Antibody Fv designs against a bacterial polymerase beta nucleotidyltransferase domain-containing protein

The target is a bacterial polymerase beta nucleotidyltransferase domain-containing protein: MESLITKEKIQEIADKIAKAYKPKKIILFGSWAWGKPNKNSDADLFIIKDENKSQIEMMREVDRILCDRDIPVDILVYKPEQLEKRKTLGDPFILKIINSGKVLYEY

The starting Fv, numbered sequentially along each chain: VH: QVQLQQPGAELVKPGASVKLSCKASGYTDDIFLINWVKQRPGQGLEWIGNIDTDVGRTHYNEKFKNKATLTVDTSSSTAYMQLSSLTSDDSAVYYCANVLHLLDYWGQGTLVTVSA VL: DIVMTQAAPSVPVTPGESVSISCRSSKSLDNIDGNIPLYWFLQRPGQSPQLLIYRVSDRFSGVPDRFSGSGSGTAFTLRISRVEAEDVGVYYCLQQNGDSDTFGAGTKLELK

Co-folded model of the target and the binder:
């Protein structure tokens, strides 16, 4: 049984993360932001959080917050300094997220 | 001191697969993105895709998504591209490259020749 | 995908002259943060490509200041002042703004 993914449900997921985790920013990327999503496409969320934990630990914390979610979501969490380094290096993945992604939340 | 080492040539039969290697001296915070580029003799450059060596995330040109498979072995600092179902159209030089704003490293290219 | 067009397949030049090489994109490459992902490469005969310019106008380390890039939107130019014999080769533009990276077809710089 799969829920219909909508931009409204994606925003609700972002709002839940914002309330519980209080990140600096949440950006929607991937097919739901700039492509042609289908029913098998995950909602891709890029989260900026200044926290003294590893990337994997931060992703797991967000995943726990979303344990009752009814749509598939992929989570990527960066610290602000990691983001700035990848921007300076010209990482095309990161640059596309910040330039073409849809900001769902910003502190 | 980062060098990308590729074998010089591969001779393969139509219908077969080949796995091309791209060995780096090491991966670092600055050396994380390996691109693959095709160039037929006398022709221009064509981007195949890339792989993030930290997490294994791949991104493919749609034209090549059913032809090429990108992988990485971080313990040996080696990126791989497997080309499947080879035809004469696949005969080309294949480069691996780590090109970012502060880094410009290209392998010397591997000449793949597909012959009956 | 974004199509990159280099209208001139070759440009003849006399050493010491200045030349411009054009590249056009099928869609605007303008970005919110001003980071336009437009690159220029040189491939000399028998060699791998090498980066000259990134972000439209930023010279890569070690590239002589006689190479300069400009442009915005859909139109981009590489200018080479005081061309030297070592500048011969094929020049490619590349964009990283679309779903796939795409190169232009290349412009060959030839000595007259």
């Amino acid at each position: 049984m799969e829920s219909l993914i909508t931009k409204e449900k994606i925003q609700e997921i972002a709002d839940k993360i914002a309330k519980a985790y209080k990140p600096k920013k949440i950006i929607l990327f991937g097919s739901w932001a700039w492509g042609k999503p289908n029913k098998n496409s995950d909602a891709d969320l890029f989260i900026i959080k200044d926290e003294n934990k590893s990337q994997i630990e931060m992703m797991r914390e967000v995943d726990r917050i979303l344990c009752d979610r009814d749509i598939p979501v992929d989570i990527l969490v960066y610290k602000p300094e990691q983001l700035e380094k990848r921007k300076t290096l010209g990482d095309p993945f990161i640059l596309k997220i910040i330039n073409s992604g849809k900001v769902l939340y910003e502190y | 001191q980062v060098q990308l080492q590729q074998p010089g040539a591969e001779l393969v039969k139509p219908g077969a697969s080949v796995k091309l290697s791209c060995k780096a001296s090491g991966y670092t915070d600055d050396i994380f993105l390996i691109n693959w580029v095709k160039q037929r003799p006398g022709q221009g450059l064509e981007w195949i895709g890339n792989i993030d060596t930290d997490v294994g995330r791949t991104h493919y040109n749609e034209k090549f998504k059913n032809k090429a498979t990108l992988t990485v072995d971080t313990s040996s600092s080696t990126a791989y591209m497997q080309l499947s179902s080879l035809t004469s159209d696949d005969s080309a030089v294949y480069y691996c490259a780590n090109v970012l704003h502060l880094l410009d490293y290209w392998g010397q290219g591997t000449l793949v020749t597909v012959s009956a | 995908d974004i199509v990159m067009t280099q209208a001139a397949p070759s440009v003849p030049v006399t050493p010491g002259e200045s030349v411009s090489i054009s590249c056009r994109s099928s869609k605007s490459l303008d970005n919110i943060d001003g980071n336009i992902p437009l690159y220029w490469f040189l491939q000399r005969p028998g060699q791998s490509p090498q980066l000259l310019i990134y972000r439209v106008s930023d010279r890569f380390s070690g590239v002589p200041d006689r190479f300069s890039g400009s442009g915005s939107g859909t139109a981009f130019t590489l200018r080479i002042s005081r061309v030297e014999a070592e500048d011969v080769g094929v020049y490619y533009c590349l964009q990283q703004n679309g779903d796939s990276d795409t190169f232009g077809a290349g412009t060959k710089l030839e000595l007259k």

Every statement about binding rests on a computed prediction, as does every structure, and nothing here is measured.

The first variant combines heavy-chain D30I with light-chain D33S. D30 forms a salt bridge with target K85, while D33 only grazes target L95 and N99. For binding to the target, the pair is predicted to be inconsequential, so the starting Fv remains the working design. I30 finds no steady partner, but S33 hydrogen-bonds to N99, and light-chain N97 gains a backbone hydrogen bond with target K96. Either the salt bridge matters little or these bonds offset its loss.

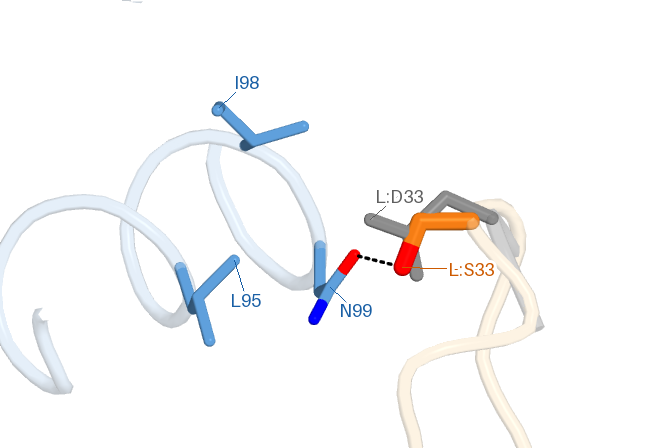
Light-chain D33S beside target L95, I98 and N99, with the old side chain in gray, the new one in orange and target residues in blue. Each close-up shows one of several predicted models, with close polar atoms joined by dashes; the discussion ignores those that don't recur across predictions.

Heavy-chain R57S comes with light-chain I32L. R57 rests on target F93, close to the like charge of target R86, and I32 brushes target N99. The modelled interaction between the target and this variant suffers badly, and the pair is dropped. No reliable bound arrangement emerges, so contacts cannot explain the result. Shortening the arginine is the more drastic change, but neither mutation is tested alone.

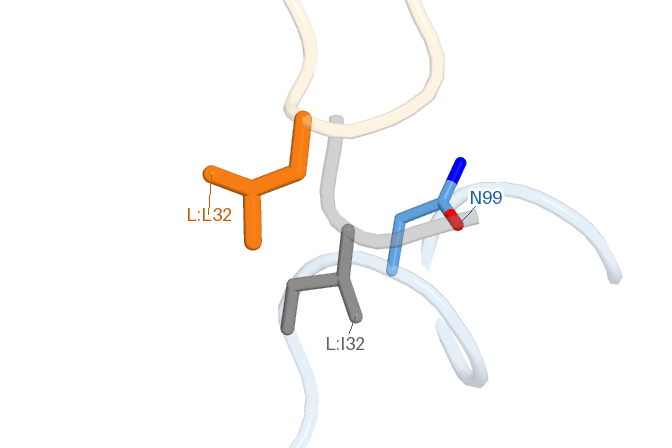
Light-chain I32L beside target N99.

Heavy-chain D52Y replaces an aspartate that pairs with target R86 but also sits near the negative charge of target D91. This variant is built from the starting Fv and is predicted to be the stronger binder, so it becomes the working design. Y52 hydrogen-bonds to D91 and to the backbone of target F93, and lies against both residues. Heavy-chain R57 loses its close approach to R86 and reaches target F29 and D74, while heavy-chain V55 meets target L76. Trading charge repulsion for a hydrogen bond and ring contact apparently outweighs the lost salt bridges, from position 52 to R86 and from heavy-chain D29 to target K85.

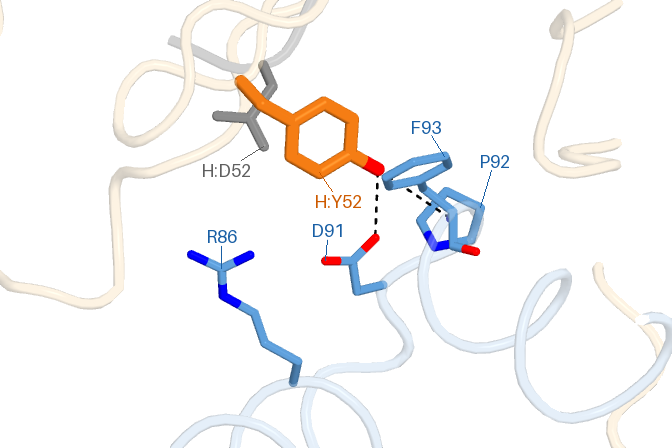
Heavy-chain D52Y among target R86, D91, P92 and F93.

Heavy-chain H101N is paired with light-chain I32Y. H101 makes a backbone-to-backbone hydrogen bond with target L89 and leans on L89 and G90, while I32 hardly reaches target N99. If we introduce both, the prediction is tighter binding, and both are carried forward. N101 keeps the backbone bond and the L89 contact, and Y32 spreads across target L95, K96 and N99. Heavy-chain D54 also picks up target Q55 and Q82, and heavy-chain V55 picks up target Y78. A broad ring covering that helix surface is a plausible source of the gain, though the pair shares the credit.

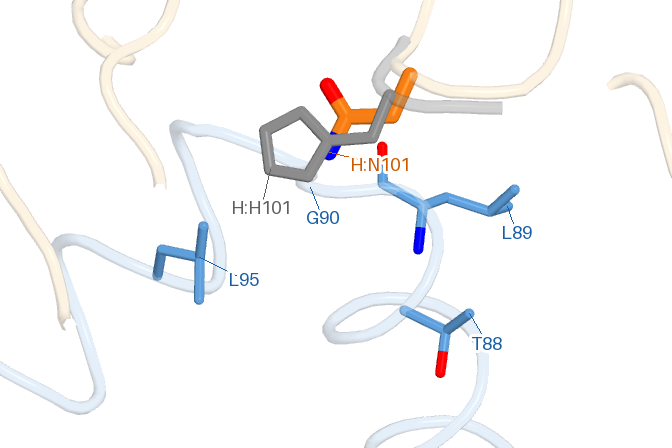
Heavy-chain H101N beside target T88, L89, G90 and L95.

The next variant carries heavy-chain N101F and light-chain N35Y. N101 is bonded to the backbone of target L89, and N35 touches target L95. Here the call is that predicted binding is down, and the working design stands. F101 keeps the backbone bond and adds target G90 and L95, while Y35 reaches target K87 as well as L95. However, heavy-chain D54 loses target Q55 and Q82, and heavy-chain V55 loses target L76. The two added rings may shift the Fv at the expense of CDR-H2.

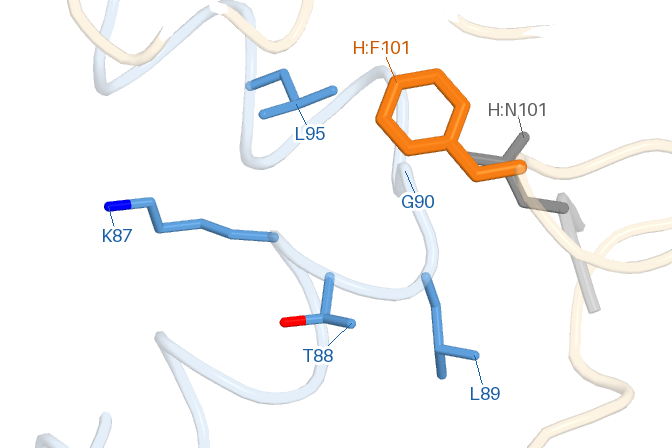
Heavy-chain N101F beside target K87, T88, L89, G90 and L95.

Heavy-chain D30L and D54H are tried with light-chain Y32F. On the target, D30 pairs with K85, D54 contacts Q55, Q82 and R86, and Y32 covers L95, K96 and N99. With all three in place, the model engages the target far worse than with the working design, and none is kept. F32 preserves the tyrosine's contacts, and H54 hydrogen-bonds to Q55, Y78 and R86, but L30 has no lasting contact. Removing two salt bridges to the basic K85 and R86 patch is a possible cause.

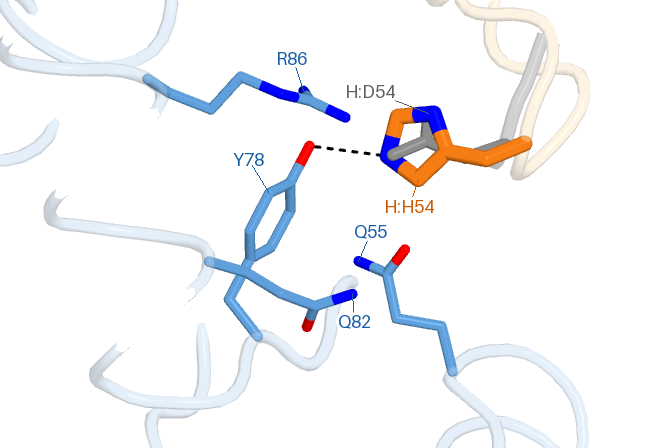
Heavy-chain D54H among target Q55, Y78, Q82 and R86.

Heavy-chain D54R reverses the charge facing target R86, and light-chain Y39F removes a hydroxyl from a residue that skims target G90. For binding to the target, the combination is predicted to be harmful, and it is set aside. R54 only grazes target Q55 and I56, F39 makes no steady contact, and heavy-chain V55 loses target Y78. As with histidine, losing the acid opposite R86 is a likely cost, although a second mutation again clouds the attribution.

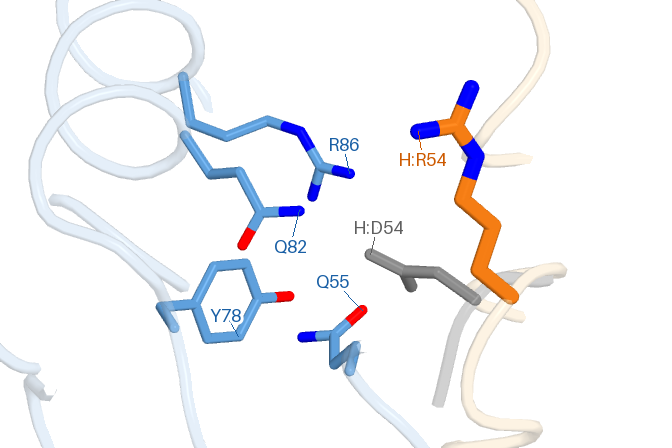
Heavy-chain D54R with target Q55, Y78, Q82 and R86.

Heavy-chain Y52D and N101Q alter the tyrosine on target D91 and F93 and the asparagine on target L89. The predicted interaction with the target suffers greatly, so the working design is unchanged. D52 regains target R86 but again sits beside the like charge of D91. Q101 keeps the backbone bond while its other contact moves to target G90. The result fits the earlier preference for tyrosine over aspartate, with the glutamine's share unknown.

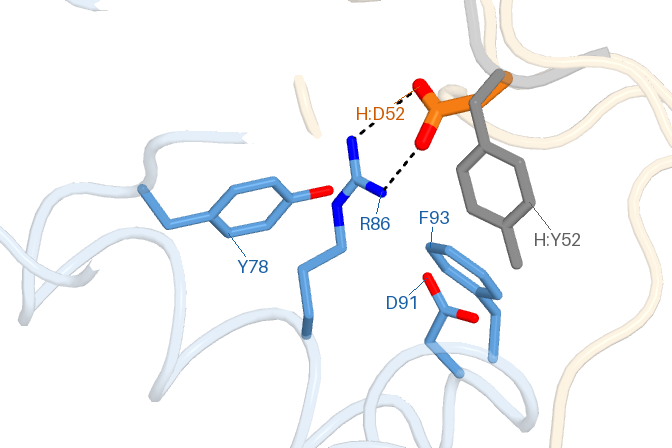
Heavy-chain Y52D among target Y78, R86, D91 and F93.

Light-chain N97S and G98A change two CDR-L3 residues at the edge of the interface, with N97 just reaching target P92 and K96, and G98 just reaching target P92 and F93. Built from the working design, this variant is expected to be the stronger binder, and it takes over. A98 now sits against K96, and S97 still only brushes P92. Light-chain D99 loses its salt bridge with K96, and heavy-chain D54 its hydrogen bond to target Q82. The contacts hardly explain the gain, though alanine may steady the loop.

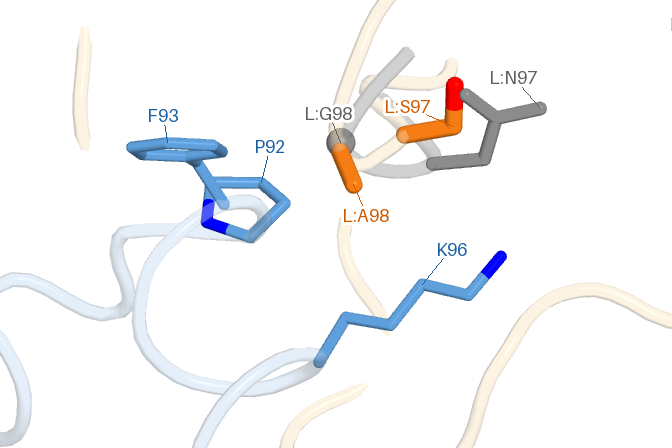
Light-chain G98A and N97S beside target P92, F93 and K96.

Heavy-chain L100F enlarges a residue lying on target L89 and D91, while light-chain Y32I takes the ring off target L95, K96 and N99. If we introduce the two, we see much looser binding in the model, and both are discarded. F100 touches the same residues as the leucine did, whereas I32 holds none of the tyrosine's partners. The uncovered helix is the clearer loss, though the phenylalanine may contribute.

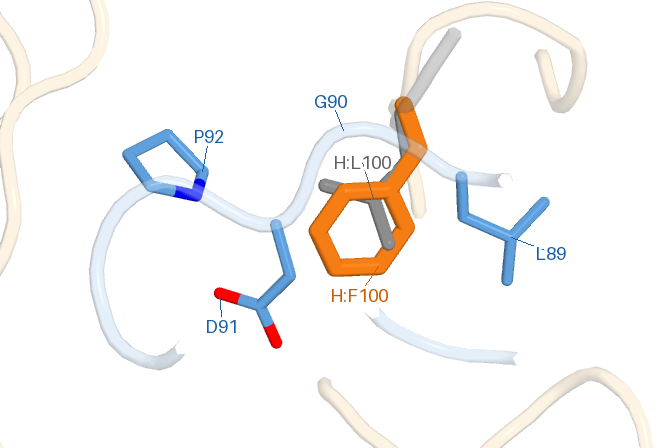
Heavy-chain L100F beside target L89, G90, D91 and P92.

Heavy-chain Y52F and light-chain Y32S replace two tyrosines, the first bonded to target D91 and resting on target F93, the second covering target L95, K96 and N99. The call is that predicted binding is sharply down, and both tyrosines stay. F52 contacts target P92 and F93 but has no hydroxyl to offer D91, and S32 scarcely reaches N99. Heavy-chain V55 also loses target M59 and Y78. Both mutations plausibly cost something, in unknown proportions.

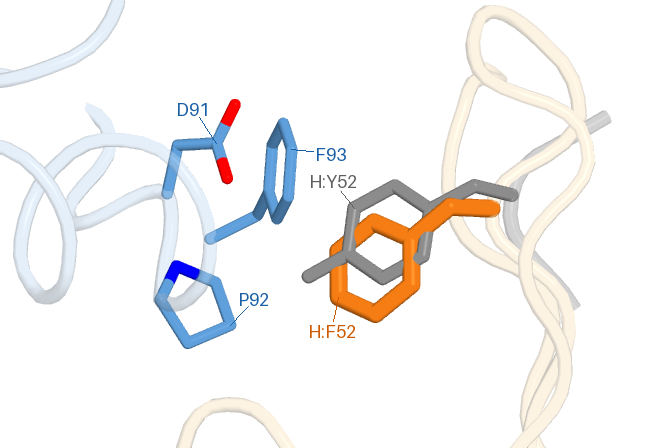
Heavy-chain Y52F beside target D91, P92 and F93, with the old binder laid onto the new pose.

Heavy-chain N101R, at the contact with target L89, is combined with light-chain S97H, at the fringe near target P92. With these in place, the target is predicted to be engaged much less well than by the working design, which is retained. R101 keeps the backbone bond and adds target G90, H97 makes only glancing contacts, and light-chain Y32 loses target L95. These small changes do not account for so large a drop.

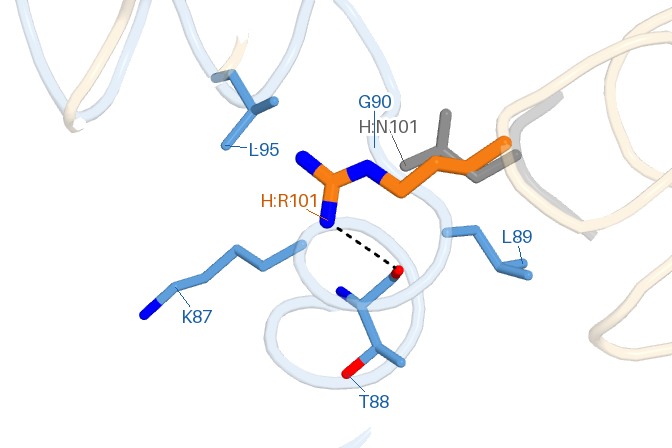
Heavy-chain N101R beside target K87, T88, L89, G90 and L95.

Light-chain P37R alone replaces a proline that lightly touches target P92. For binding to the target, it is computed to be about neutral, and it is not adopted. R37 hydrogen-bonds to the backbone of target G90 and lies against P92. Meanwhile heavy-chain L102 loses target L89 and light-chain N35 loses target L95, so the new contacts may simply balance the lost ones.

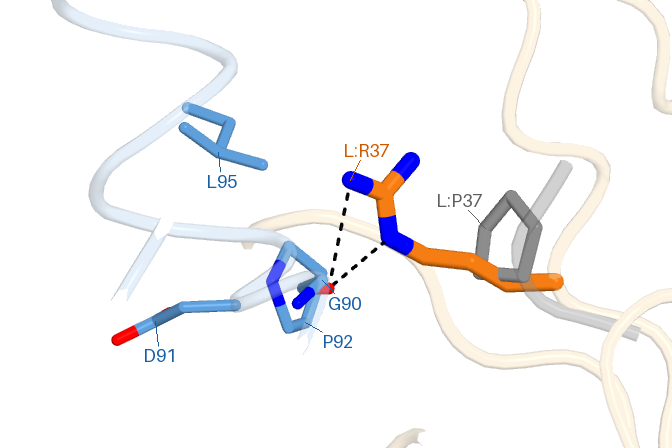
Light-chain P37R beside target G90, D91, P92 and L95.

Light-chain Y32K, also alone, puts a lysine where the ring covers target L95, K96 and N99. The predicted interaction suffers, and the tyrosine is kept. K32 makes no steady contact, and a new hydrogen bond from light-chain D33 to N99 does not compensate. This isolates the value of Y32. Lysine, like isoleucine and serine, lacks a flat ring to lay on the helix, and its charge may also be unwelcome near K96.

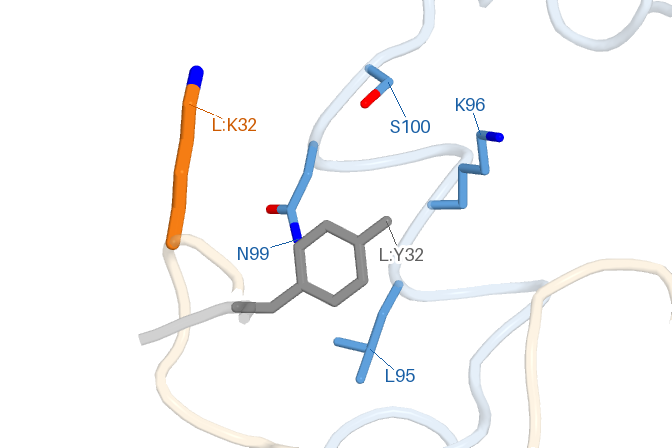
Light-chain Y32K with target L95, K96, N99 and S100.

Heavy-chain F32E and G56F are joined by light-chain D101S. F32 rests on target R86 and L89, while G56 and D101 have no steady target contact. Made from the working design, this variant is predicted to be the stronger binder, and all three mutations are carried forward. E32 forms salt bridges with both target K85 and R86, F56 reaches target I56, and heavy-chain D29 gains a backbone hydrogen bond with K85. S101 stays clear of the target. An acid at the basic patch and a ring on a hydrophobic side chain both make chemical sense, but their effects are not separated.

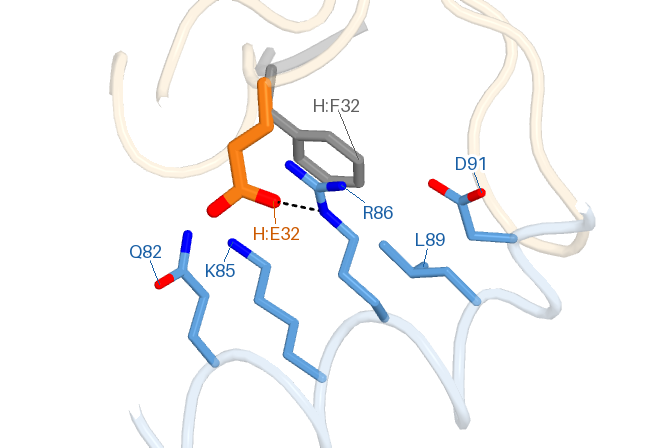
Heavy-chain F32E among target Q82, K85, R86, L89 and D91.

Heavy-chain Y52D is now paired with light-chain P37W, changing the tyrosine on target D91 and F93 and the proline near target P92. If we introduce this pair, we can expect far looser binding, and it is rejected. W37 lies against P92, but D52 again faces the like charge of D91. D52 also pairs with target R86 while heavy-chain E32 loses that salt bridge, suggesting that the two acids compete.

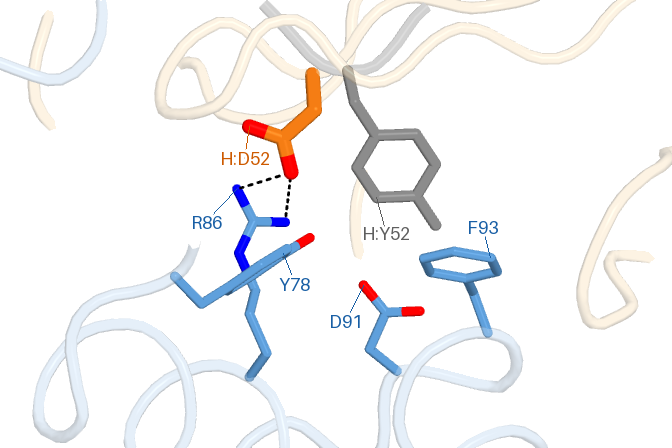
Heavy-chain Y52D with target Y78, R86, D91 and F93.

Heavy-chain Y52V shortens the residue on target D91 and F93, and light-chain S97R lengthens the one skimming target P92. Here the call is a steep fall in predicted binding, and the working design holds. V52 keeps only F93, and R97 gains nothing. Heavy-chain V55, F56 and R57 lose target M59, I56 and F29 respectively, which suggests that Y52 helps seat the whole CDR-H2 loop.

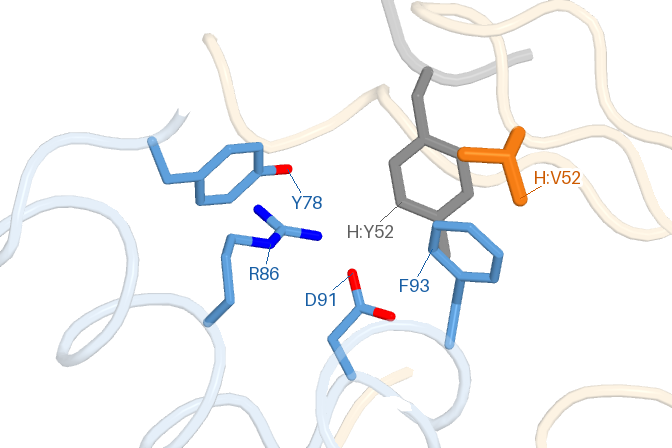
Heavy-chain Y52V with target Y78, R86, D91 and F93.

Heavy-chain Y52W and L100Q change two residues that both touch target D91, with Y52 also on target F93 and L100 on target L89. With these in place, modelled engagement of the target is far worse than with the working design, and neither is kept. W52 contacts D91 and target P92 but loses the hydrogen bond and F93, and Q100 keeps only L89. A larger ring seems not to reproduce the tyrosine's fit, and a polar glutamine may suit L89 poorly.

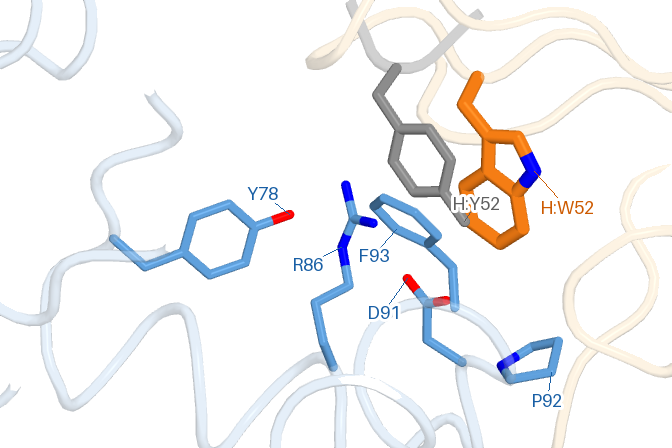
Heavy-chain Y52W among target Y78, R86, D91, P92 and F93.

The best design overall, predicted to bind far better than the start and with a confidently modelled interface, carries heavy-chain F32E, D52Y, G56F and H101N and light-chain I32Y, N97S, G98A and D101S: VH: QVQLQQPGAELVKPGASVKLSCKASGYTDDIELINWVKQRPGQGLEWIGNIYTDVFRTHYNEKFKNKATLTVDTSSSTAYMQLSSLTSDDSAVYYCANVLNLLDYWGQGTLVTVSA VL: DIVMTQAAPSVPVTPGESVSISCRSSKSLDNYDGNIPLYWFLQRPGQSPQLLIYRVSDRFSGVPDRFSGSGSGTAFTLRISRVEAEDVGVYYCLQQSADSSTFGAGTKLELK

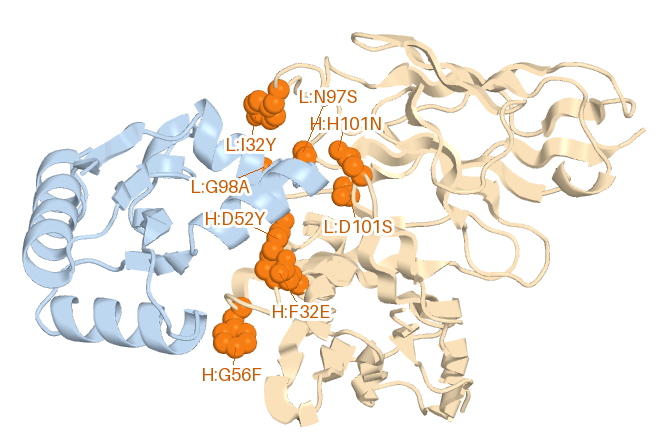
The whole final complex, with the target in pale blue, the binder in pale orange and the side chains that differ from the start as orange spheres.

The predictions most clearly favor two tyrosines, each supported by a single-mutation variant. Heavy-chain Y52 supplies a hydroxyl for target D91 and a ring for target F93, and light-chain Y32 covers target L95, K96 and N99. Phenylalanine keeps those light-chain contacts, but appears only in a much weaker combination.

Around these, the predictions favor acids at heavy-chain 30, 32 and 54, on the side facing target K85 and R86, although D30 can be lost without net cost in one pairing. Hydrophobic heavy-chain V55 and F56 suit target I56, M59, L76 and Y78, and heavy-chain R57 pairs with target D44 and D74 while resting on F29 and F93. Target L89 is held by heavy-chain leucines 100, 102 and 103 and by a backbone bond from N101. Small residues are favored at light-chain 97 and 98.

The models argue against an acid at heavy-chain 52 beside target D91 and against non-aromatic residues at light-chain 32. More tentatively, since the evidence comes from combined mutations, they disfavor other replacements of Y52, removing the acid at heavy-chain 54, shortening heavy-chain R57, replacing heavy-chain L100, and enlarging heavy-chain N101 or light-chain S97.